The surface this nanobody covers is a largely helical face of the target, a sulfate transporter/antisigma-factor antagonist STAS protein from Frankiaceae, where nonpolar side chains lie beside positively charged arginines.

Target sequence: MQVQAGQLRMSVTQSEREVIIILDGELDTRGRLRFRQQIHELLGRGGTDVVVDVGGLSAIDIAGMAALLRADLLLRGVHSTVRIRGASPAFMALLRSTGLTGRLHVEPGSRRPATGTPRATATSSAR

Starting nanobody: EVQLQASGGGLVQAGGSLRLSCAASGRTFRIYAMAWFRQAPGKEREFVTAIRWRDGSTSYTDSVKGRFTISRDNAKNTVYLEMNSLKPEDTAVYYCATEEVFDGFNVANSGFYEYWGQGTQVTVSS

Modelled complex:
């Protein structure tokens, strides 16, 4: 496997109810091709909930954001759902600037690690 | 994979005409839009025109309206760009692009196109 620094790397884990695609590195013009290939493999299964974890992305551009929207639309055509997990503030800013807010289902609480210093007030790290 | 083959560029005198074509081949799911972008030396790539496949609606950048016409051949997955009344400022490499999955995106935004051709040079001499 020849992966250059900054290139998109993907890990796929599968359970009975969902597939989790973990993205690491850069989702840009070059990275979107590998991501697209993975999505096409999932189209053959149909009916599977898909989570795309973007927490490991060091960079994403408009082409990468479009690739995520494209995956969502394709998978809905085979009765799959897509959720975005691990969105950074930079990811959310790009989502807003492209006019795609509301077009992707981004999971709540994805901006930072869940654990923090416990305090008397309830910490919502798991809520 | 989809491959785009653009052709029809060349050298013409100001006021002249050219016809570009761009054919999509390979494994395609469905064309939603095809577009032409251009890049002049020292400038950023810019939108020229696009056509949506569903209803044939077209969009043009202001500087080419009335002079350029985009058309399509759905059976061949091909678009054409008729360029009339060419001006030296139309000199650029012209790139075609296609989107095959989603509709309703901003057709002028290059980031939303999945596949791109290699480009064809158009040179308009004065």
């Amino acid at each position: 496997m020849q992966v250059q620094a900054g290139q998109l790397r993907m890990s796929v884990t599968q359970s009975e109810r969902e597939v989790i695609i973990i993205l690491d590195g850069e989702l840009d013009t070059r990275g979107r091709l590998r991501f697209r290939q993975q999505i096409h493999e999932l189209l053959g299964r149909g009916g599977t909930d898909v989570v795309v974890d973007v927490g490991g992305l060091s960079a994403i551009d408009i082409a990468g954001m479009a690739a995520l929207l494209r995956a969502d639309l394709l998978l809905r055509g085979v009765h799959s759902t897509v959720r975005i997990r691990g969105a950074s503030p930079a990811f959310m800013a790009l989502l807003r600037s492209t006019g795609l807010t509301g077009r992707l289902h981004v999971e709540p609480g994805s901006r930072r690690p869940a654990t923090g210093t416990p305090r008397a007030t309830a910490t919502s790290s798991a809520r | 994979e989809v491959q785009l083959q653009a052709s029809g560029g060349g050298l013409v005198q100001a006021g002249g005409s050219l016809r570009l074509s761009c054919a999509a081949s390979g494994r395609t799911f469905r064309i939603y839009a095809m577009a032409w972008f251009r890049q002049a030396p020292g400038k950023e790539r810019e939108f020229v025109t696009a056509i949506r496949w569903r209803d044939g609606s077209t969009s043009y950048t202001d500087s080419v309206k009335g002079r350029f016409t985009i058309s399509r051949d759905n059976a061949k997955n091909t678009v054409y760009l008729e360029m009339n009344s060419l001006k030296p400022e139309d000199t650029a490499v012209y790139y075609c692009a296609t989107e095959e999955v989603f509709d309703g995106f901003n057709v002028a935004n290059s980031g939303f196109y999945e596949y791109w051709g290699q480009g064809t040079q158009v040179t308009v001499s004065s």

Every structure here is computed rather than measured, and every effect rests on how a model rates the predicted interface. Numbering runs sequentially along each chain, without antibody conventions. All swaps fall in the binder's CDR3 loop, and each mutant is compared with the parent sequence, the best design up to that point.

At the start, binder V101 and F102 lie against the helix running through target A66 to L74, while binder N109 and F112 meet target I62. Binder E99 forms a salt bridge with target R70, and binder E114 pairs with both that arginine and target R36.

What happens when F102M trades an aromatic ring for a flexible chain?

Result: The swap is predicted to stabilize the complex. F102 rests on target A66, L69, R70 and L73, and methionine keeps all but R70. A pliable nonpolar chain may fit this helix better than a rigid ring. M102 enters the parent sequence.

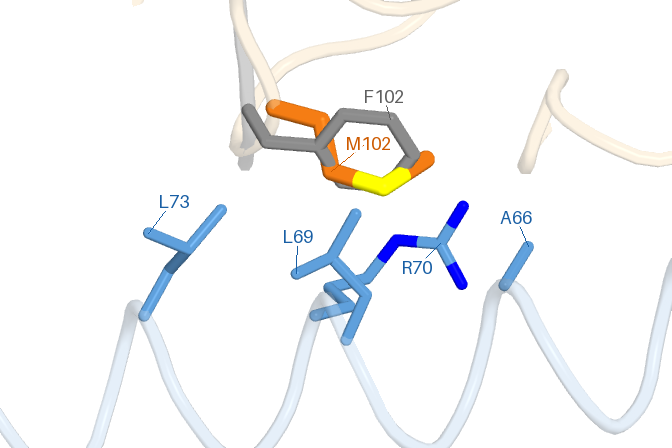
F102M beside target A66, L69, R70 and L73, with the old side chain gray, the new one orange and target residues blue. Dashes in these pictures mark polar contacts in a single prediction; only those that persist from model to model count as bonds in the text.

What about M102Y together with G111A?

Result: This pair is predicted to destabilize the complex severely. The model finds no reliable binding position, so there are no new contacts to read. Tyrosine puts a ring and a hydroxyl on the nonpolar patch, while alanine adds a methyl where glycine skims target R32, I62, A63 and A66. Either could be responsible, and M102 and G111 stay.

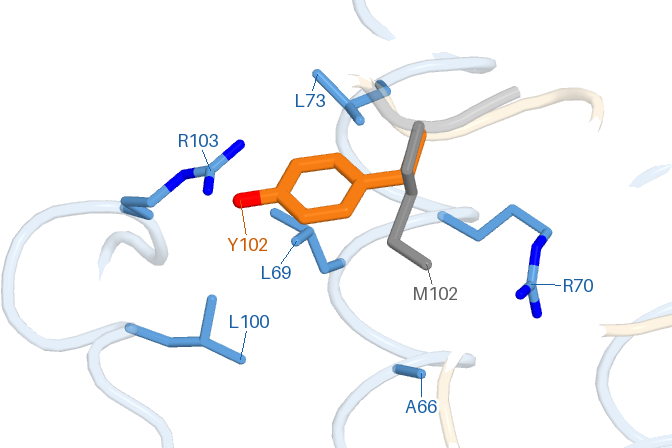
M102Y overlaid on the parent pose, with target A66, L69, R70 and L73.

How does the binder respond to E100G with F112W?

Result: The predicted effect is to stabilize the complex. Position 100 has no lasting target contact before or after. W112 keeps phenylalanine's packing on target I62, A66 and L100 and its backbone hydrogen bond to target R70, and also reaches target T98. The larger ring plausibly covers more surface, but glycine could contribute by changing the loop's flexibility. Both swaps carry forward.

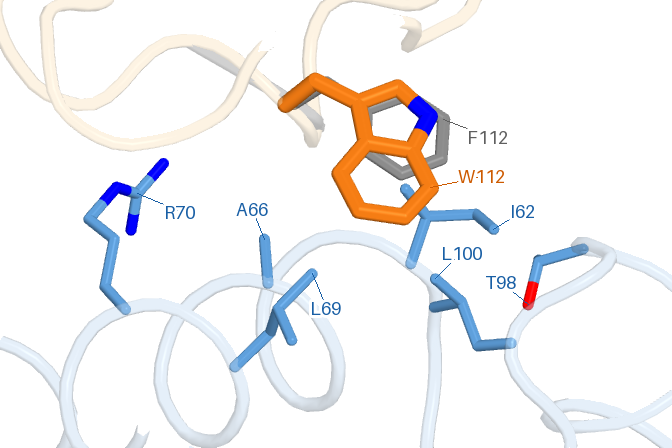
F112W, with the old binder overlaid on the new pose, near target I62, A66, T98 and L100.

Suppose we introduce leucine at two positions, with G111L and Y115L?

Result: The mutant is predicted to destabilize the complex greatly, and its placement becomes uncertain. G111 sits just off target I62, A63, A66 and R70, where leucine may lack room. Y115L also removes a ring that lies against target R36. We cannot separate the two effects, and neither swap is kept.

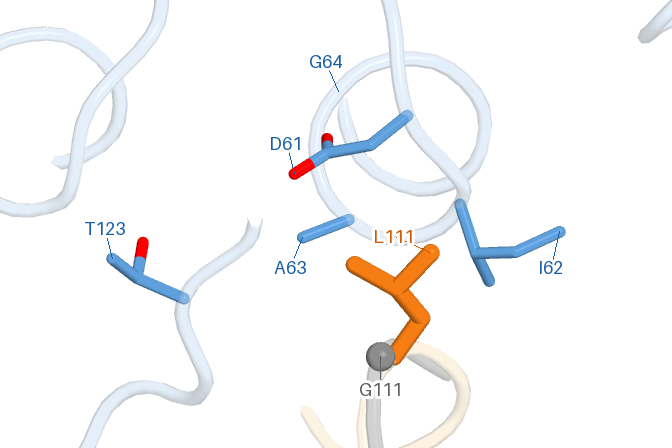
G111L overlaid on the parent pose, near target D61, I62, A63 and G64.

What follows from E99G and Y113N?

Result: Together they are predicted to destabilize the complex sharply, leaving no trustworthy pose. Glycine cannot make E99's salt bridge to target R70, an obvious suspect. Y113 only grazes that arginine, but its replacement may matter too. The parent sequence stands.

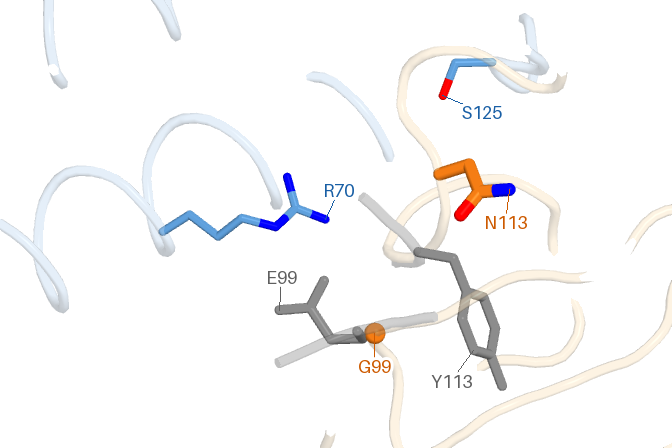
E99G and Y113N overlaid on the parent pose, with target R70 and S125.

And if W112Y comes with Y113E?

Result: Here the swaps are predicted to destabilize the complex by a wide margin. Tyrosine offers less nonpolar surface than tryptophan to target I62, A66, T98 and L100, and glutamate puts a charge in place of the neighboring ring. Without a dependable pose, either explanation remains open, and both swaps are dropped.

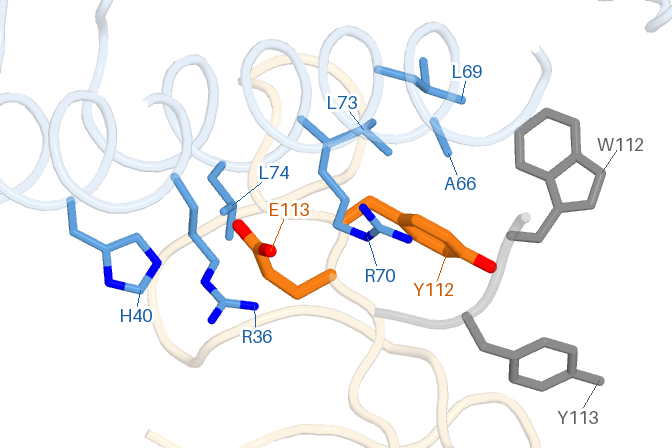
W112Y and Y113E overlaid on the parent pose, with target R36, A66, L69 and R70.

What does one extra carbon do in V101L?

Result: This lone swap is predicted to destabilize the complex strongly. Valine nestles against target R70, L73 and L74; leucine loses L73, and the binder shifts position. The site seems to suit valine's compact shape, so V101 remains.

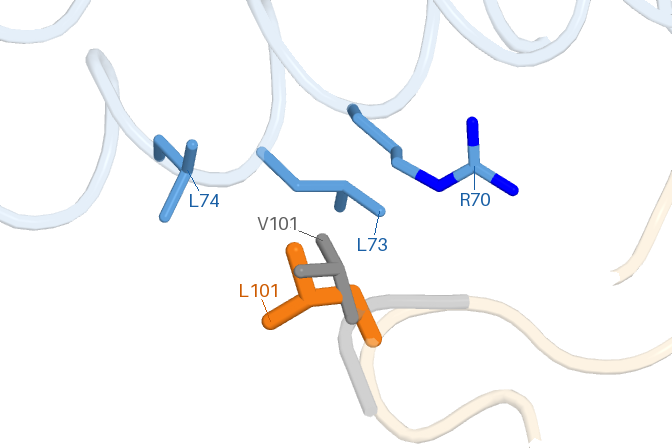
V101L beside target R70, L73 and L74.

How does N109I, from polar to nonpolar, fare?

Result: Isoleucine is predicted to stabilize the complex. Both side chains touch target I62, but a hydrocarbon is probably a better partner for it than an amide. Binder Y113 also gains a backbone hydrogen bond to target R32. The parent sequence now includes I109.

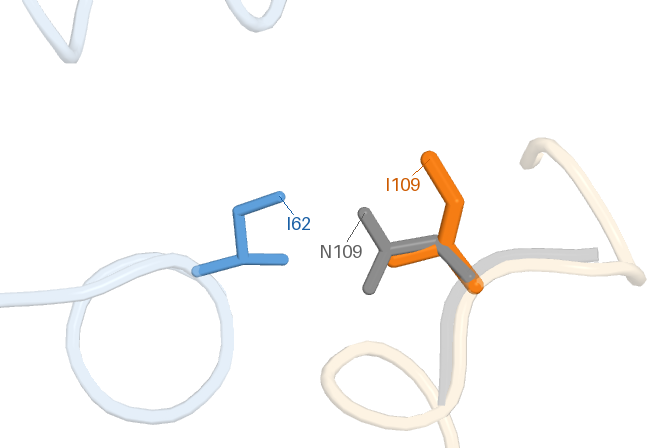
N109I beside target I62.

What does V101L do with I109 in place?

Result: It is again predicted to destabilize the complex, though less severely. Leucine once more holds target R70 and L74 but misses L73. The same loss in two backgrounds suggests a mismatch of shape, and valine is retained.

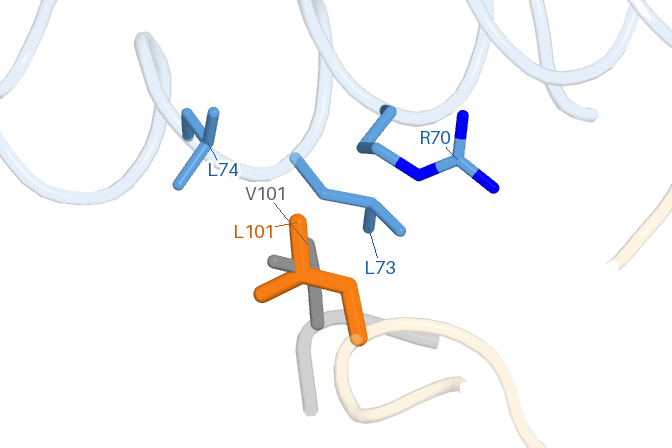
V101L with target R70, L73 and L74.

Where do I109V and Y113D lead?

Result: The combination is predicted to destabilize the complex heavily, with no credible placement. Valine shortens the side chain facing target I62. Aspartate replaces the tyrosine whose backbone bonds to target R32, and may alter the loop's shape. Neither is tested alone, and neither is adopted.

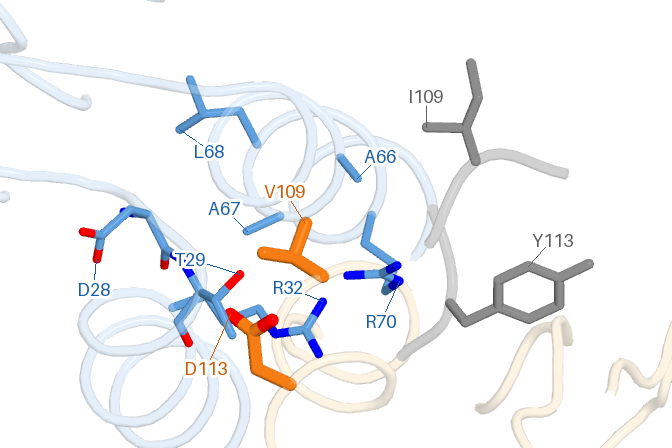
Y113D and I109V overlaid on the parent pose, with target D28, T29, R32 and A66.

What should we expect from E99L plus G111R?

Result: We see a mutant predicted to destabilize the complex drastically. Leucine removes the charge that pairs with target R70, while arginine brings bulk and positive charge to a position close to target R32, I62, A63 and A66. Both are plausible problems, but the model settles on no pose that could distinguish them. E99 and G111 stay.

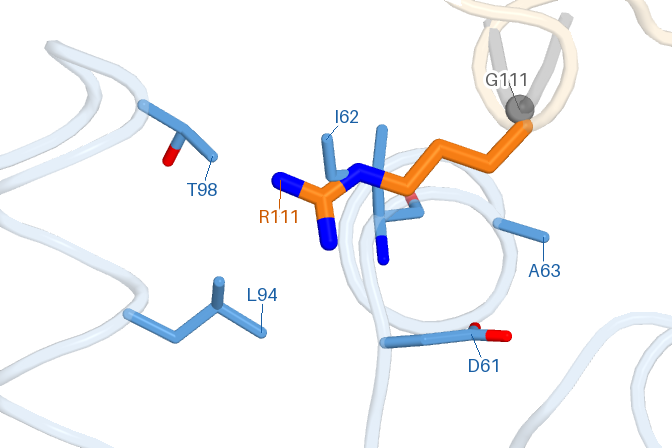
G111R overlaid on the parent pose, near target D61, I62 and A63.

How do Y113M and Y115F compare with the two tyrosines?

Result: They are predicted to destabilize the complex markedly, and the pose is unreliable. Phenylalanine keeps a ring that could still rest on target R36, whereas methionine removes the ring at 113. That makes Y113M the likelier cause, although the hydroxyl of Y115 might matter. Both tyrosines are kept.

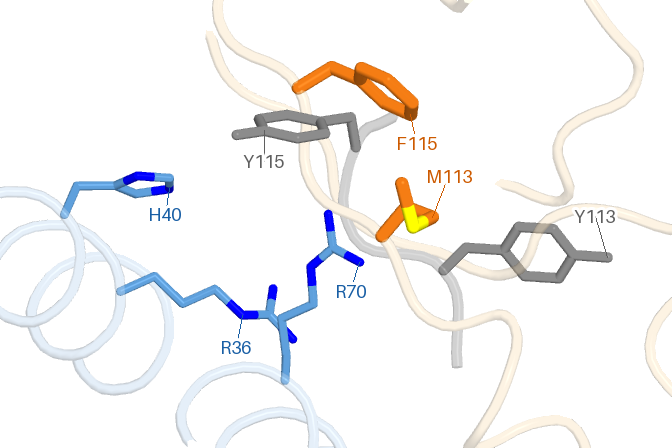
Y113M and Y115F with target R36, H40 and R70.

What comes of pairing V101M with E114L?

Result: The prediction is that they destabilize the complex badly, with no clear binding position. Methionine lengthens the side chain facing target R70, L73 and L74. E114 packs between target R36 and R70 and forms a salt bridge to the latter, which leucine cannot do. The blame may be shared, and the parent sequence is unchanged.

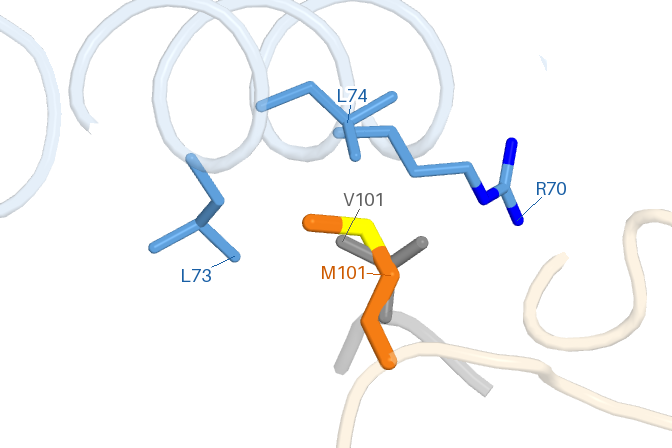
V101M overlaid on the parent pose, with target R70, L73 and L74.

What does Y113K do by itself?

Result: Lysine is predicted to destabilize the complex profoundly, and no convincing pose emerges. This isolates position 113, yet the contacts explain little, since tyrosine's hydrogen bond to target R32 uses only its backbone. Because asparagine, glutamate, aspartate and methionine also appear in much poorer mutants, the ring may support the loop's shape. Y113 stays.

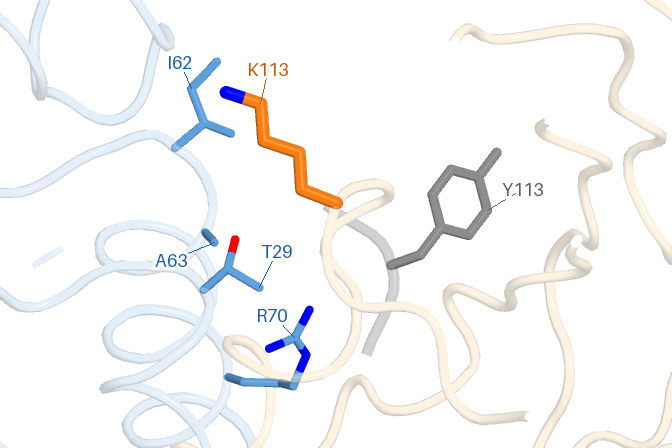
Y113K overlaid on the parent pose, with target T29, I62, A63 and R70.

How does the loop take V101P?

Result: Proline is predicted to destabilize the complex. Position 101 loses steady contact and the binder moves: its F29 now meets target L73 and L74, and its F105 meets target L100. Meanwhile M102 leaves target A66, and W112 loses its backbone bond to target R70. Proline's constrained backbone may reshape the loop, and the swap is set aside.

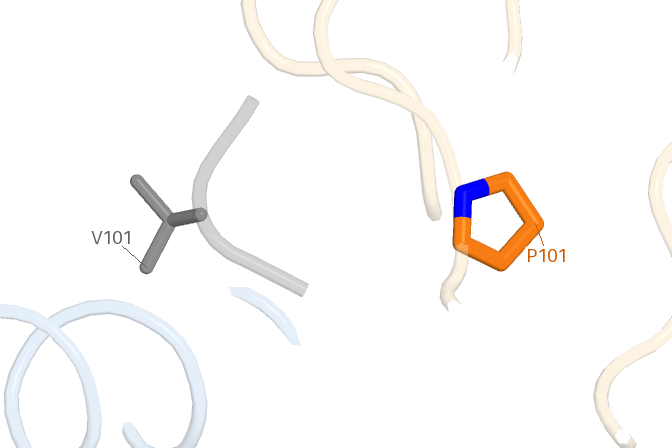
V101P, with the old binder overlaid on the new pose and no target residue near enough to draw.

What happens with M102L and D103S?

Result: These swaps are predicted to stabilize the complex. Leucine keeps target A66 and L69 and exchanges L73 for R70. Serine brushes target R103, where aspartate has no steady contact. Elsewhere, E99 gains packing on target R70 and W112 on target L69, while Y113 loses its bond to target R32. The loop may sit more snugly, though neither swap can take sole credit. Both join the parent sequence.

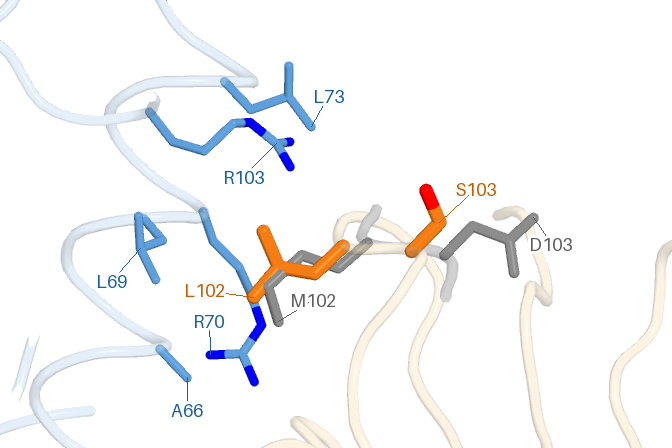
M102L and D103S with target A66, L69, R70, L73 and R103.

Suppose one side chain shrinks and another grows, with L102V and I109Y?

Result: This mutant is predicted to destabilize the complex substantially, and the model cannot place it with assurance. Valine may fall short of target A66, L69 and R70, while tyrosine may crowd target I62. With the causes entangled, L102 and I109 remain.

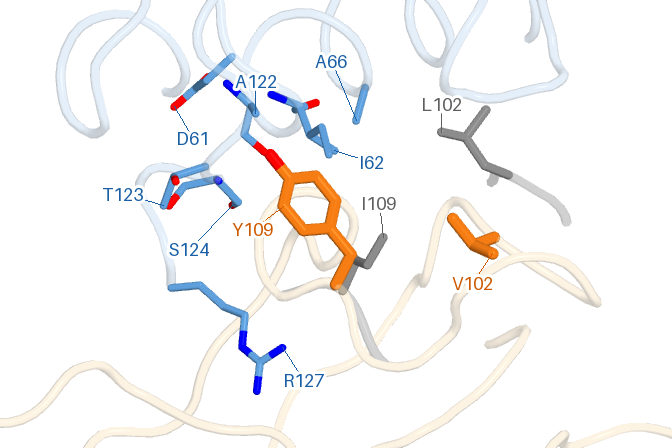
L102V and I109Y overlaid on the parent pose, with target D61, I62 and A66.

What does an aromatic ring bring in V101Y?

Result: Tyrosine is predicted to destabilize the complex. Like leucine, it touches target R70 and L74 but loses L73, and E99 also stops packing against target R70. Extra bulk apparently cannot substitute for valine's fit, so the swap is discarded.

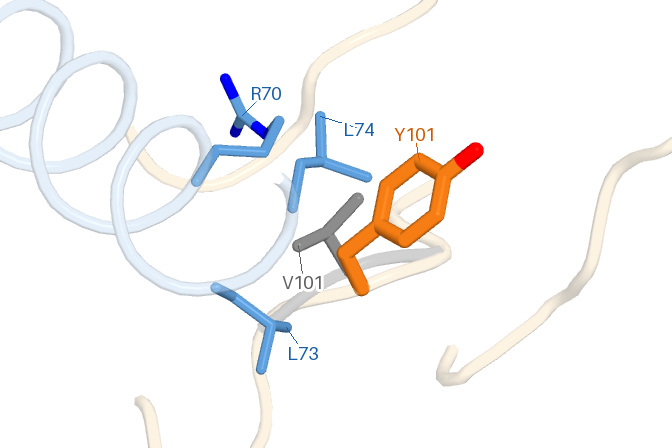
V101Y beside target R70, L73 and L74.

The best design overall carries E100G, F102L, D103S, N109I and F112W. It is predicted to form a far more stable complex than the starting nanobody, with a confidently modelled interface. Outside CDR3, its framework E1 forms a salt bridge with target R36, and its R45 hydrogen bonds to the backbone of target A126.

Final sequence: EVQLQASGGGLVQAGGSLRLSCAASGRTFRIYAMAWFRQAPGKEREFVTAIRWRDGSTSYTDSVKGRFTISRDNAKNTVYLEMNSLKPEDTAVYYCATEGVLSGFNVAISGWYEYWGQGTQVTVSS

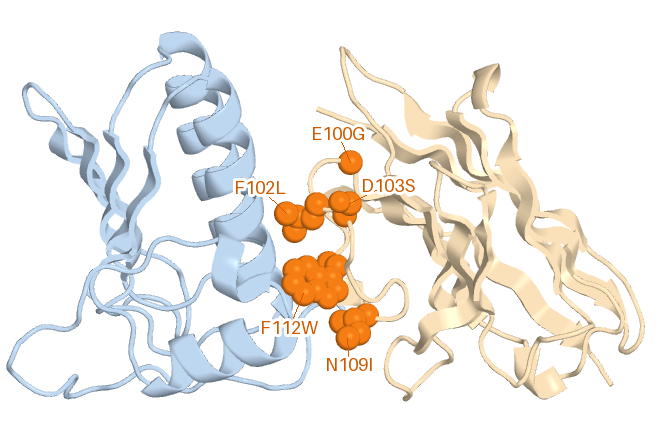
The whole final complex, with the target pale blue, the binder pale orange and side chains that differ from the start as orange spheres.

What, then, does this target want from a binder? The predictions favor closely fitted nonpolar side chains: valine at 101 against target R70, L73 and L74, leucine or methionine at 102 against target A66 and L69, and isoleucine at 109 against target I62. The best design also spreads tryptophan at 112 across target I62, A66, L69, T98 and L100, although that swap is only tested alongside E100G.

Around this core, the predictions favor keeping glutamates at 99 and 114 for target R70 and R36, glycine at 111, and tyrosines at 113 and 115. Of these, only position 113 is tested alone, so the others are less certain. They argue against larger side chains or proline at 101, against replacing Y113, and, more tentatively, against adding bulk at 111 or removing the acidic partners of the target's arginines.